Side-chain swaps in an antibody Fv modelled against ribosomal protein uL23

The target is large ribosomal subunit protein uL23: MMDEINFWDLVDYPVTSEKAVRLIEDENKLVFQLKGLDIWREDVKESFEEEFKVKLDKVNILITRKGAKRAILKLNSEFSAGDIGVKLGII

The starting Fv, with heavy (H:) and light (L:) chains each numbered sequentially: VH: QVQLQQSGPELVRPGVSVKISCKGSGYTFTSYNTHWVKQSHAESLEWIGVIFPYFGNLNYNQKFKDKATMTVDISSSTAYLELARLTSEDSAIYYCARSDFFIPGLAYWGQGTLVTVSS VL: DIVMTQTPKFLLVSAGDKVTITCKASQSVSKFLTWYQQKPGQSPKLLIYYASNRYAGVPDRFTGSGYGTDFTFTISTVQAEDLAVYFCQQFLGASKTFGGGTKVEIK

Structure prediction before any mutation:
């Protein structure tokens, strides 16, 4: 089940706007655009934690004005969103 | 050891395209970004963009959006930069680079690929 | 795009002198600033990340400081092998723009 769906199948791209980078620094959060509307926060949480070997405190999903889903992932304070941001090329 | 090996020099005519390769070795290619940088002369570095293998084209400098196309081939651990409709202003050294683990900035650089657009 | 204004463009110094290079950002980049050294005929080398952290193997004479819009890079006692062009780069904006470079020559 979870082992057959990986994080890369769920996300279209990380959001790299200046606001998104400030969320990394100020709130330990990462923002991703999801590939579709049939993706739920539980799928995102479990696949991200497995991919990066971290823990998330929460995942918020919102719908953009263009009708796409975005996920806002808050990492547990034991882990750094900045470190993942560097890995992904966000910063 | 991490290495980024770029393709050799290109001498091309105006109006054609060129595709530069950057083969990564000594690391898990799918776990790291690749950046592209243009150097027109010794005191001019311009960031072109960054790509992460699973995301395709992550982000481009707006200046290069209609000039450059970044792609990757995961099976060969190779990133590519294609430059379209070349003019003399595209003559430069082009570098690929990537960050180190958890460290922002471009810690590893390819050797550069000289592109010369002849009239 | 965030414009990085790097000064001076050129320094001619003696071995043992202190070198100071400044980058000013057109808007705040927080701590997301890096410094590079590029010796003649070589690819750039990362020296400083997060404005003030030395990358592995970088000598203590290279230091960086600043936050927001004003950043300073210093070589406390310049040596002959420090002849290079130095660049800053910001990583806050979507485009990761470079400063215009500073050529340091040793007389």
């Amino acid at each position: 089940m979870m082992d057959e769906i990986n994080f890369w199948d769920l996300v279209d791209y990380p959001v790299t706007s200046e606001k998104a980078v400030r969320l990394i620094e100020d709130e330990n959060k990462l923002v991703f655009q999801l590939k579709g509307l049939d993706i739920w926060r539980e799928d995102v949480k479990e696949s991200f934690e497995e991919e990066f070997k971290v823990k998330l405190d929460k995942v918020n999903i919102l719908i953009t004005r263009k009708g796409a889903k975005r996920a806002i992932l808050k990492l547990n304070s034991e882990f750094s969103a900045g470190d993942i941001g560097v890995k992904l090329g966000i910063i | 050891q991490v290495q980024l090996q770029q393709s050799g020099p290109e001498l091309v005519r105006p109006g054609v395209s060129v595709k530069i390769s950057c083969k990564g070795s000594g690391y898990t290619f799918t776990s790291y970004n690749t950046h592209w940088v243009k150097q027109s002369h010794a005191e001019s570095l311009e960031w072109i963009g960054v790509i992460f293998p699973y995301f395709g084209n992550l982000n481009y400098n707006q200046k290069f959006k209609d000039k450059a196309t970044m792609t990757v081939d995961i099976s060969s651990s190779t990133a590519y930069l294609e430059l379209a409709r070349l003019t003399s202003e595209d003559s430069a050294i082009y570098y690929c680079a990537r960050s180190d683990f958890f460290i922002p900035g471009l810690a590893y650089w390819g050797q550069g690929t000289l592109v010369t657009v002849s009239s | 795009d965030i414009v990085m204004t790097q000064t001076p463009k050129f320094l001619l110094v003696s071995a043992g002198d202190k070198v100071t290079i400044t980058c000013k950002a057109s808007q705040s980049v927080s701590k997301f600033l890096t410094w590079y050294q590029q010796k003649p005929g070589q690819s750039p080398k990362l020296l400083i990340y997060y404005a003030s952290n030395r990358y592995a193997g970088v000598p203590d004479r290279f230091t960086g400081s600043g936050y927001g819009t004003d950043f300073t890079f210093t070589i406390s006692t310049v040596q002959a092998e420090d002849l290079a062009v130095y660049f800053c780069q910001q990583f806050l904006g979507a485009s990761k723009t470079f400063g215009g470079g500073t050529k340091v020559e040793i007389k």

All structures here are predicted, and every binding outcome is computed from them rather than measured.

In round 1, under H:S31->Y and L:L92->W, predicted binding is far worse than for the starting design, the first parent. H:S31 grazes target K87 and L:L92 rests against target E18 and V21, whereas the variant cannot be placed reliably. Either larger ring may crowd the interface.

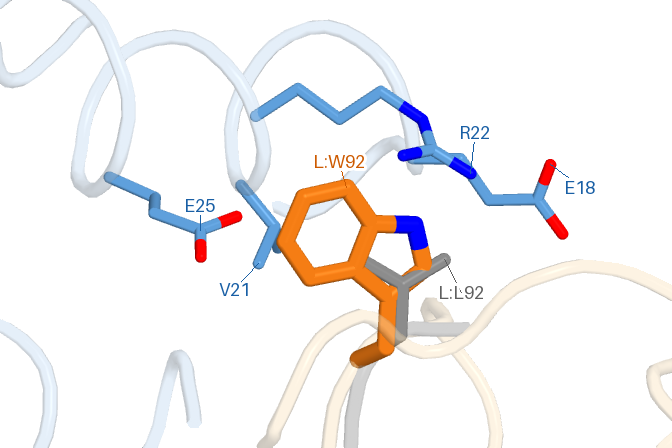
L:L92->W is overlaid on the parent's pose near target E18, V21, R22 and E25, with the old side chain gray, the new orange and the target blue. These views use one predicted model apiece and draw its polar contacts as dashes; some don't hold up in repeat predictions, and the text doesn't count them.

In round 2, H:N33->D leaves the modelled hold on the target far looser. The asparagine hydrogen-bonds to the backbone of target V86 and K87 and contacts G89; aspartate yields no dependable pose. Although similar in size, it lacks the amide donor and probably sets a negative charge against backbone carbonyls.

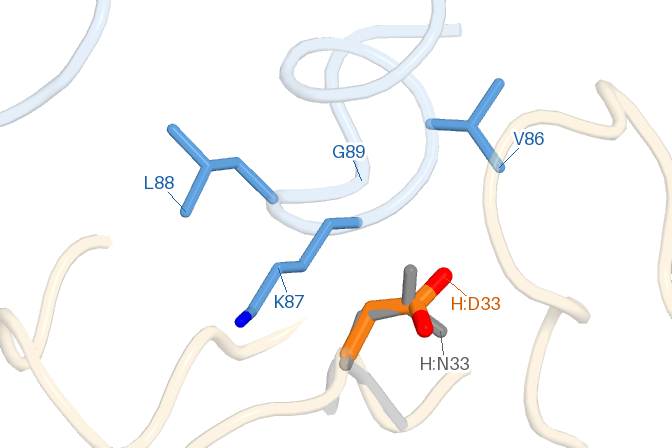
H:N33->D is overlaid on the parent's pose beside target V86, K87, L88 and G89.

Round 3 concerns L:F32->L. It helps predicted binding, and the variant becomes the parent. Leucine keeps the ring's contacts with target E25 and I91 but not V21, and L:Q27 loses its hydrogen bond to target E18. These losses do not explain the gain, though a smaller nonpolar group may fit more easily.

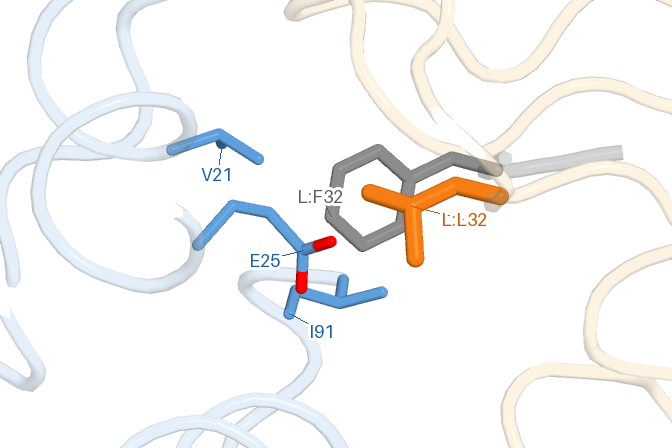
L:F32->L is shown with target V21, E25 and I91.

Under H:L58->I and H:A107->D in round 4, computed binding is much weaker. Neither position contacts the target steadily in the parent, yet the variant has no reliable placement. The contacts offer no explanation.

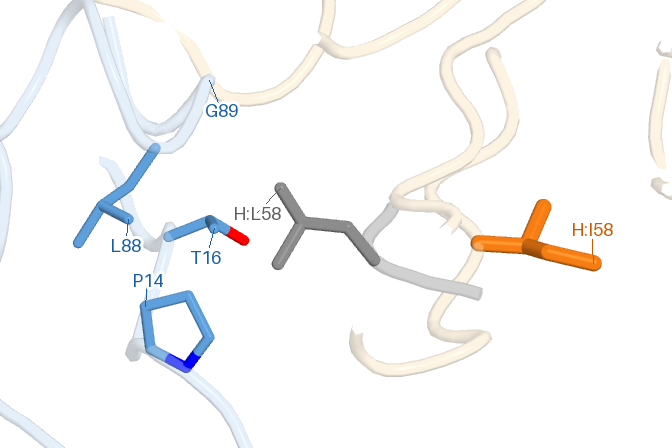
H:L58->I is shown with target P14, T16, L88 and G89.

In round 5, H:N33->L loosens the predicted hold. Leucine lies against target L88 and G89 but cannot make the asparagine's hydrogen bonds, which probably accounts for the decline. H:F52 also loses target W8 and H:F55 loses target V11 and Y13, while L:S30 gains packing against target E25.

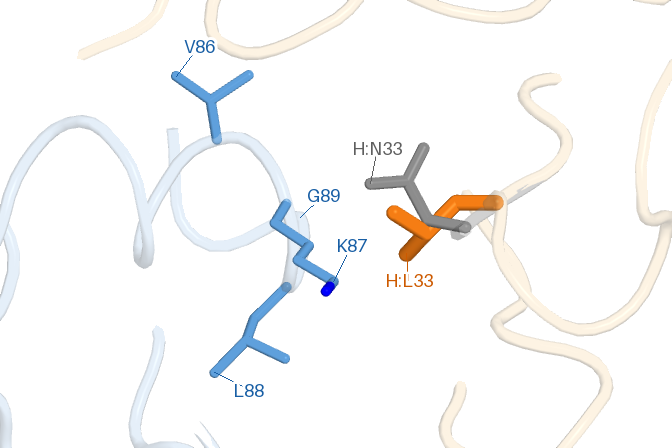
H:N33->L is shown with target V86, K87, L88 and G89.

Round 6 pairs H:N33->K with H:N59->I. Together they hurt predicted binding severely. In the parent, H:N33 bonds to the target backbone while H:N59 only brushes target T16; the variant has no trustworthy pose. Loss of the H:N33 amide is the likelier cause, although this pair cannot establish that.

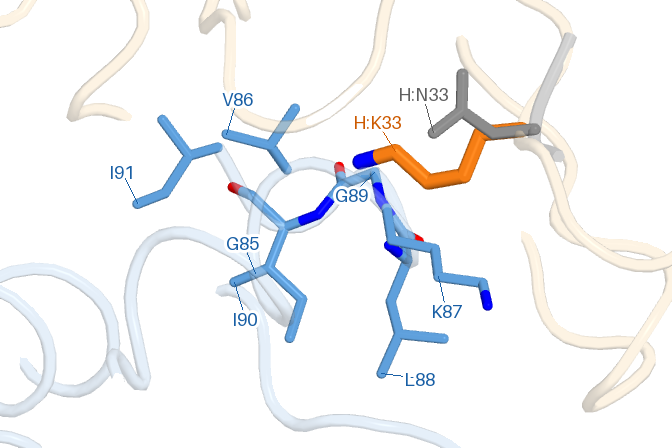
H:N33->K is overlaid on the parent's pose along target G85 to I91.

Under H:N33->K alone in round 7, modelled binding is far worse, again without a dependable pose, so this swap suffices for a large loss. Aspartate, leucine and lysine all fall short, suggesting that the backbone of target V86 and K87 suits a short, neutral hydrogen-bond donor.

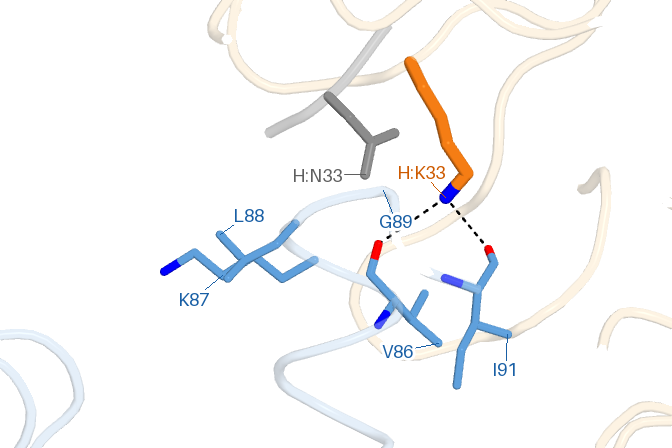
H:N33->K is shown with target V86 to G89 and I91.

In round 8, H:F52->V and H:N59->H leave the expected hold looser. Valine retains target L88 but loses the phenylalanine's contact with W8, while histidine sits more fully against target T16 than asparagine does. H:N33 loses target G89, H:F55 loses target Y13, and L:S30 gains packing with target E25. The missing aromatic contact may outweigh the additions, but the swaps are not separated.

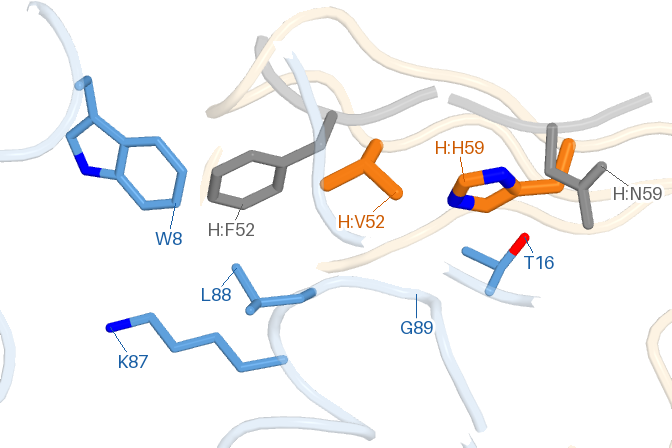
H:F52->V and H:N59->H are shown with target W8, T16, K87, L88 and G89.

Round 9 combines H:S31->G and L:S30->E. They greatly weaken predicted binding, and the pose shifts. Glycine skims target K87 as serine does, but L:E30 has no steady contact where L:S30 hydrogen-bonds to target E25. Repulsion between the glutamates may contribute.

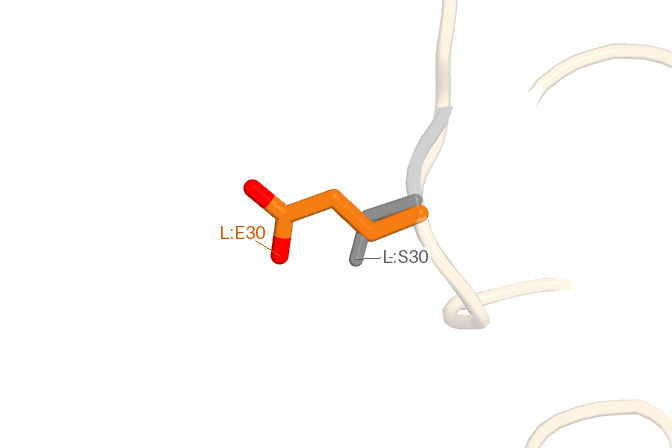
L:S30->E is shown with the parent overlaid on the variant's pose and no target residue near enough to draw.

Under H:F102->R and L:K31->R in round 10, predicted binding is better, and both swaps join L:F32->L in the new parent. H:R102 preserves the packing against target D83 and adds a salt bridge to it. L:R31 forms a salt bridge with target E25, which lysine scarcely reaches, and H:S99 gains a hydrogen bond to the backbone of target V86. Arginine's long reach and broad charged group plausibly suit these acids, though neither swap can be credited alone.

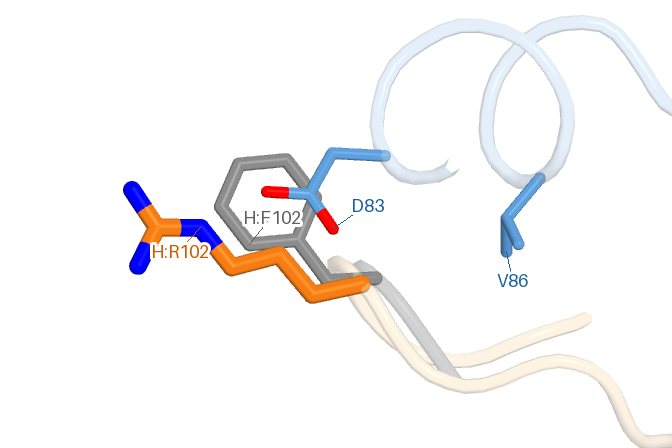
H:F102->R is shown with target D83 and V86.

In round 11, L:K96->Y leaves the computed hold far looser. Lysine donates a hydrogen bond to the backbone of target I90, and the tyrosine variant cannot be positioned with confidence. A rigid, neutral ring is probably a poor substitute for a flexible amine beside the target's C-terminus.

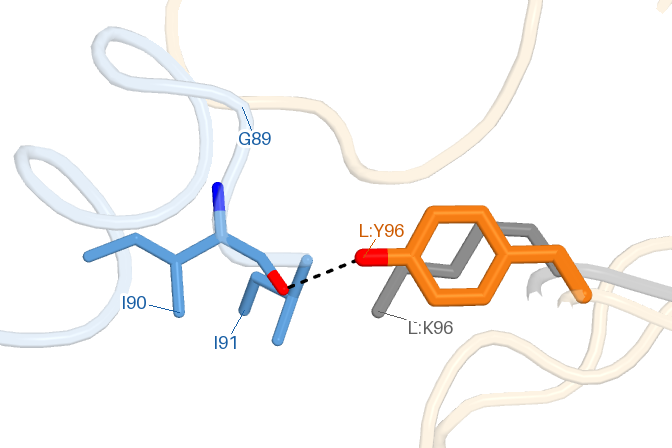
L:K96->Y is shown with target G89, I90 and I91.

Round 12 introduces L:L32->D and L:F91->I. The pair sharply reduces predicted binding. Where leucine meets target E25 and I91, aspartate brings a like charge close to E25. L:I91 keeps the phenylalanine's contact with target I91, but H:L58 loses target T16 and G89. Charge repulsion is a likely factor, although removing the ring may also matter.

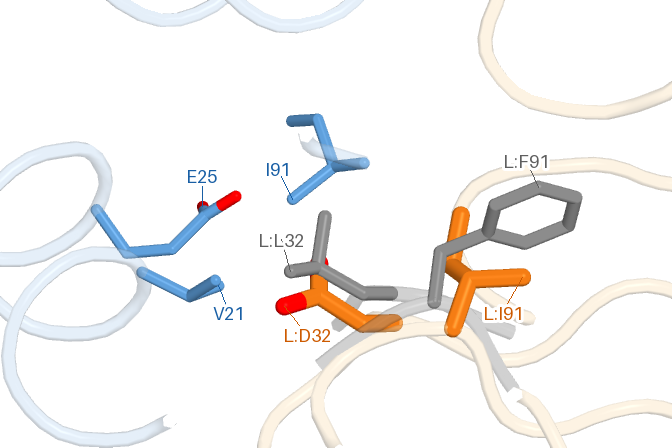
L:L32->D and L:F91->I are shown with target V21, E25 and I91.

Under H:I103->L in round 13, modelled binding is far worse. Both isomers only graze target V86, so direct contact does not explain the drop. H:S99 loses its bond to the backbone of target V86 and H:L58 loses target T16, suggesting that isoleucine's branching helps shape CDR-H3.

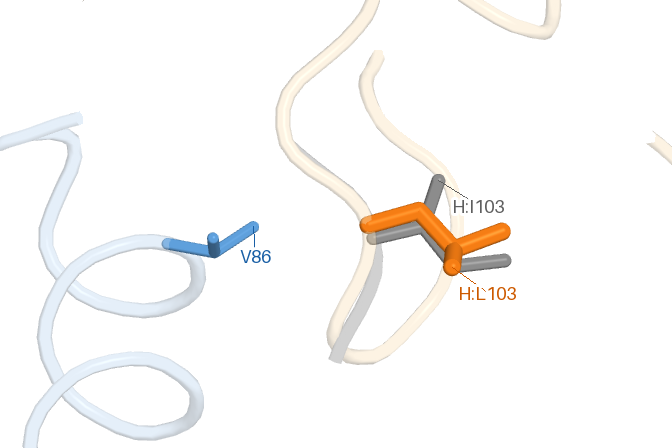
H:I103->L is shown with target V86.

In round 14, H:L58->I and H:D100->L make the predicted hold much looser. In this parent H:L58 lies against target P14, T16 and G89, none of which isoleucine steadily reaches. H:L100, like the aspartate, hardly meets target V86. H:F101 gains target D83 and K87, but H:F52 loses target W8 and H:S99 loses its hydrogen bond. Poorer fit in CDR-H2, a rearranged CDR-H3 or both could be responsible.

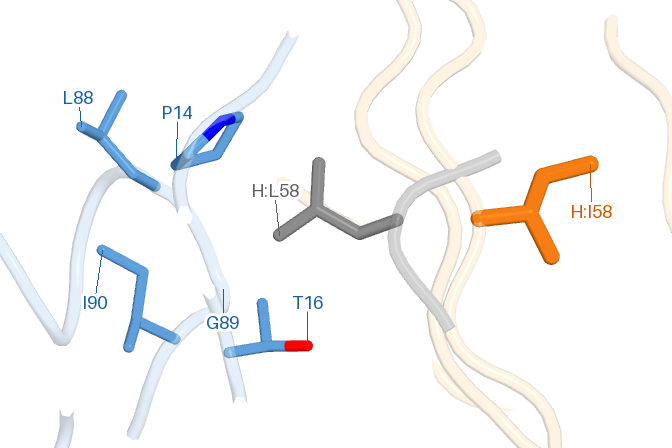
H:L58->I is shown with target P14, T16, L88, G89 and I90.

Round 15 turns to L:Y50->R. It hurts predicted binding. Tyrosine lightly touches target E25, G82 and I91, whereas arginine forms a salt bridge with E25. H:N57 gains target Y13, but H:L58 loses target P14, T16 and G89. Because the parent already engages target E25, another bridge may add too little to repay the lost packing.

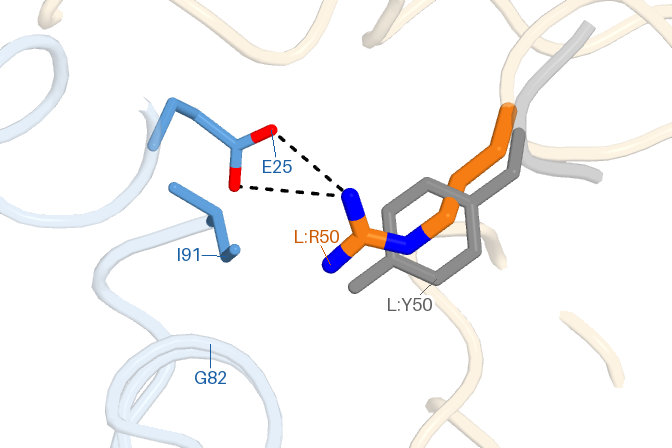
L:Y50->R is shown with target E25, G82 and I91.

Under H:V50->Q and L:K96->L in round 16, computed binding is far weaker, with no reliable pose. H:V50 only brushes target G89, while L:K96 bonds to the backbone of target I90, which a leucine side chain cannot do. That loss probably matters, though the glutamine may contribute.

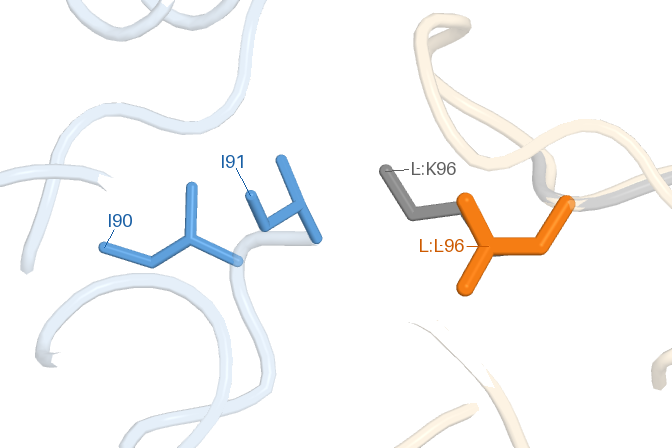
L:K96->L is overlaid on the parent's pose beside target I90 and I91.

In round 17, H:D100->E and L:K96->L leave the expected hold far looser, and placement is again uncertain. The first swap lengthens an acid in marginal contact with target V86, and the second removes the donor to target I90. Leucine is never tested alone here, but every variant lacking L:K96 fares badly, consistent with a need for its amine.

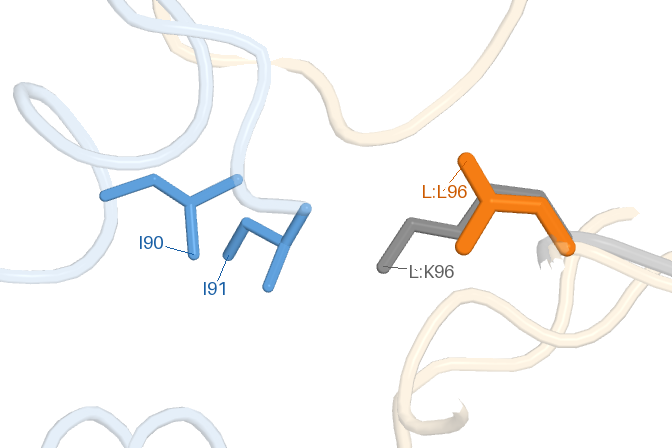
L:K96->L is shown with target I90 and I91.

The best design is the parent from round 10, carrying L:F32->L, L:K31->R and H:F102->R. Its interface is modelled with confidence, and its predicted binding is far better than that of the starting Fv.

Its sequence is: VH: QVQLQQSGPELVRPGVSVKISCKGSGYTFTSYNTHWVKQSHAESLEWIGVIFPYFGNLNYNQKFKDKATMTVDISSSTAYLELARLTSEDSAIYYCARSDFRIPGLAYWGQGTLVTVSS VL: DIVMTQTPKFLLVSAGDKVTITCKASQSVSRLLTWYQQKPGQSPKLLIYYASNRYAGVPDRFTGSGYGTDFTFTISTVQAEDLAVYFCQQFLGASKTFGGGTKVEIK

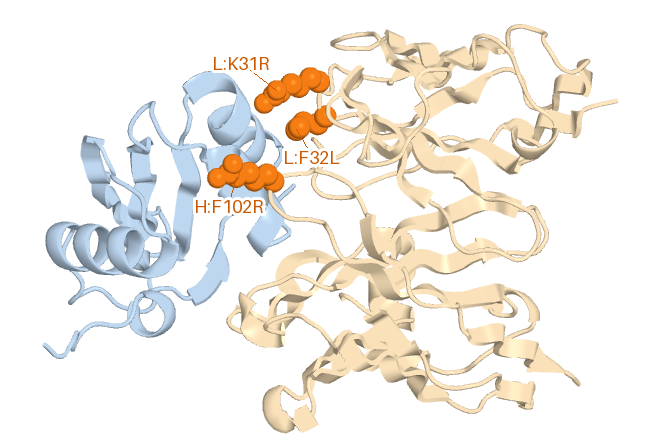
The whole final complex is shown with the target pale blue, the binder pale orange and the side chains that differ from the start as orange spheres.

The predictions favor hydrogen-bond donors along the target's C-terminal backbone: the neutral amide of H:N33 for target V86 and K87, H:S99 for target V86, and the amine of L:K96 for target I90. They also favor the jointly introduced H:R102 and L:R31 opposite target D83 and E25, with the small, polar L:S30 also bonding to E25.

Nonpolar side chains carry much of the remaining interface. Aromatic H:F52, H:Y54 and H:F55 gather around target W8, H:L58 covers target P14, T16 and G89, L:L32 and L:F91 meet target I91, and L:L92 lies along target E18, V21 and R22. Among these, only the preference for leucine over phenylalanine at L:L32 is isolated; the others rest on paired swaps or contacts alone.

The predictions argue against replacing H:N33 or L:K96 and, less directly, against placing acids near target E25 or shrinking H:F52. They also disfavor an extra salt bridge that comes at the cost of packing, and show at H:I103 that even exchanging isomers at a position with little target contact can be costly.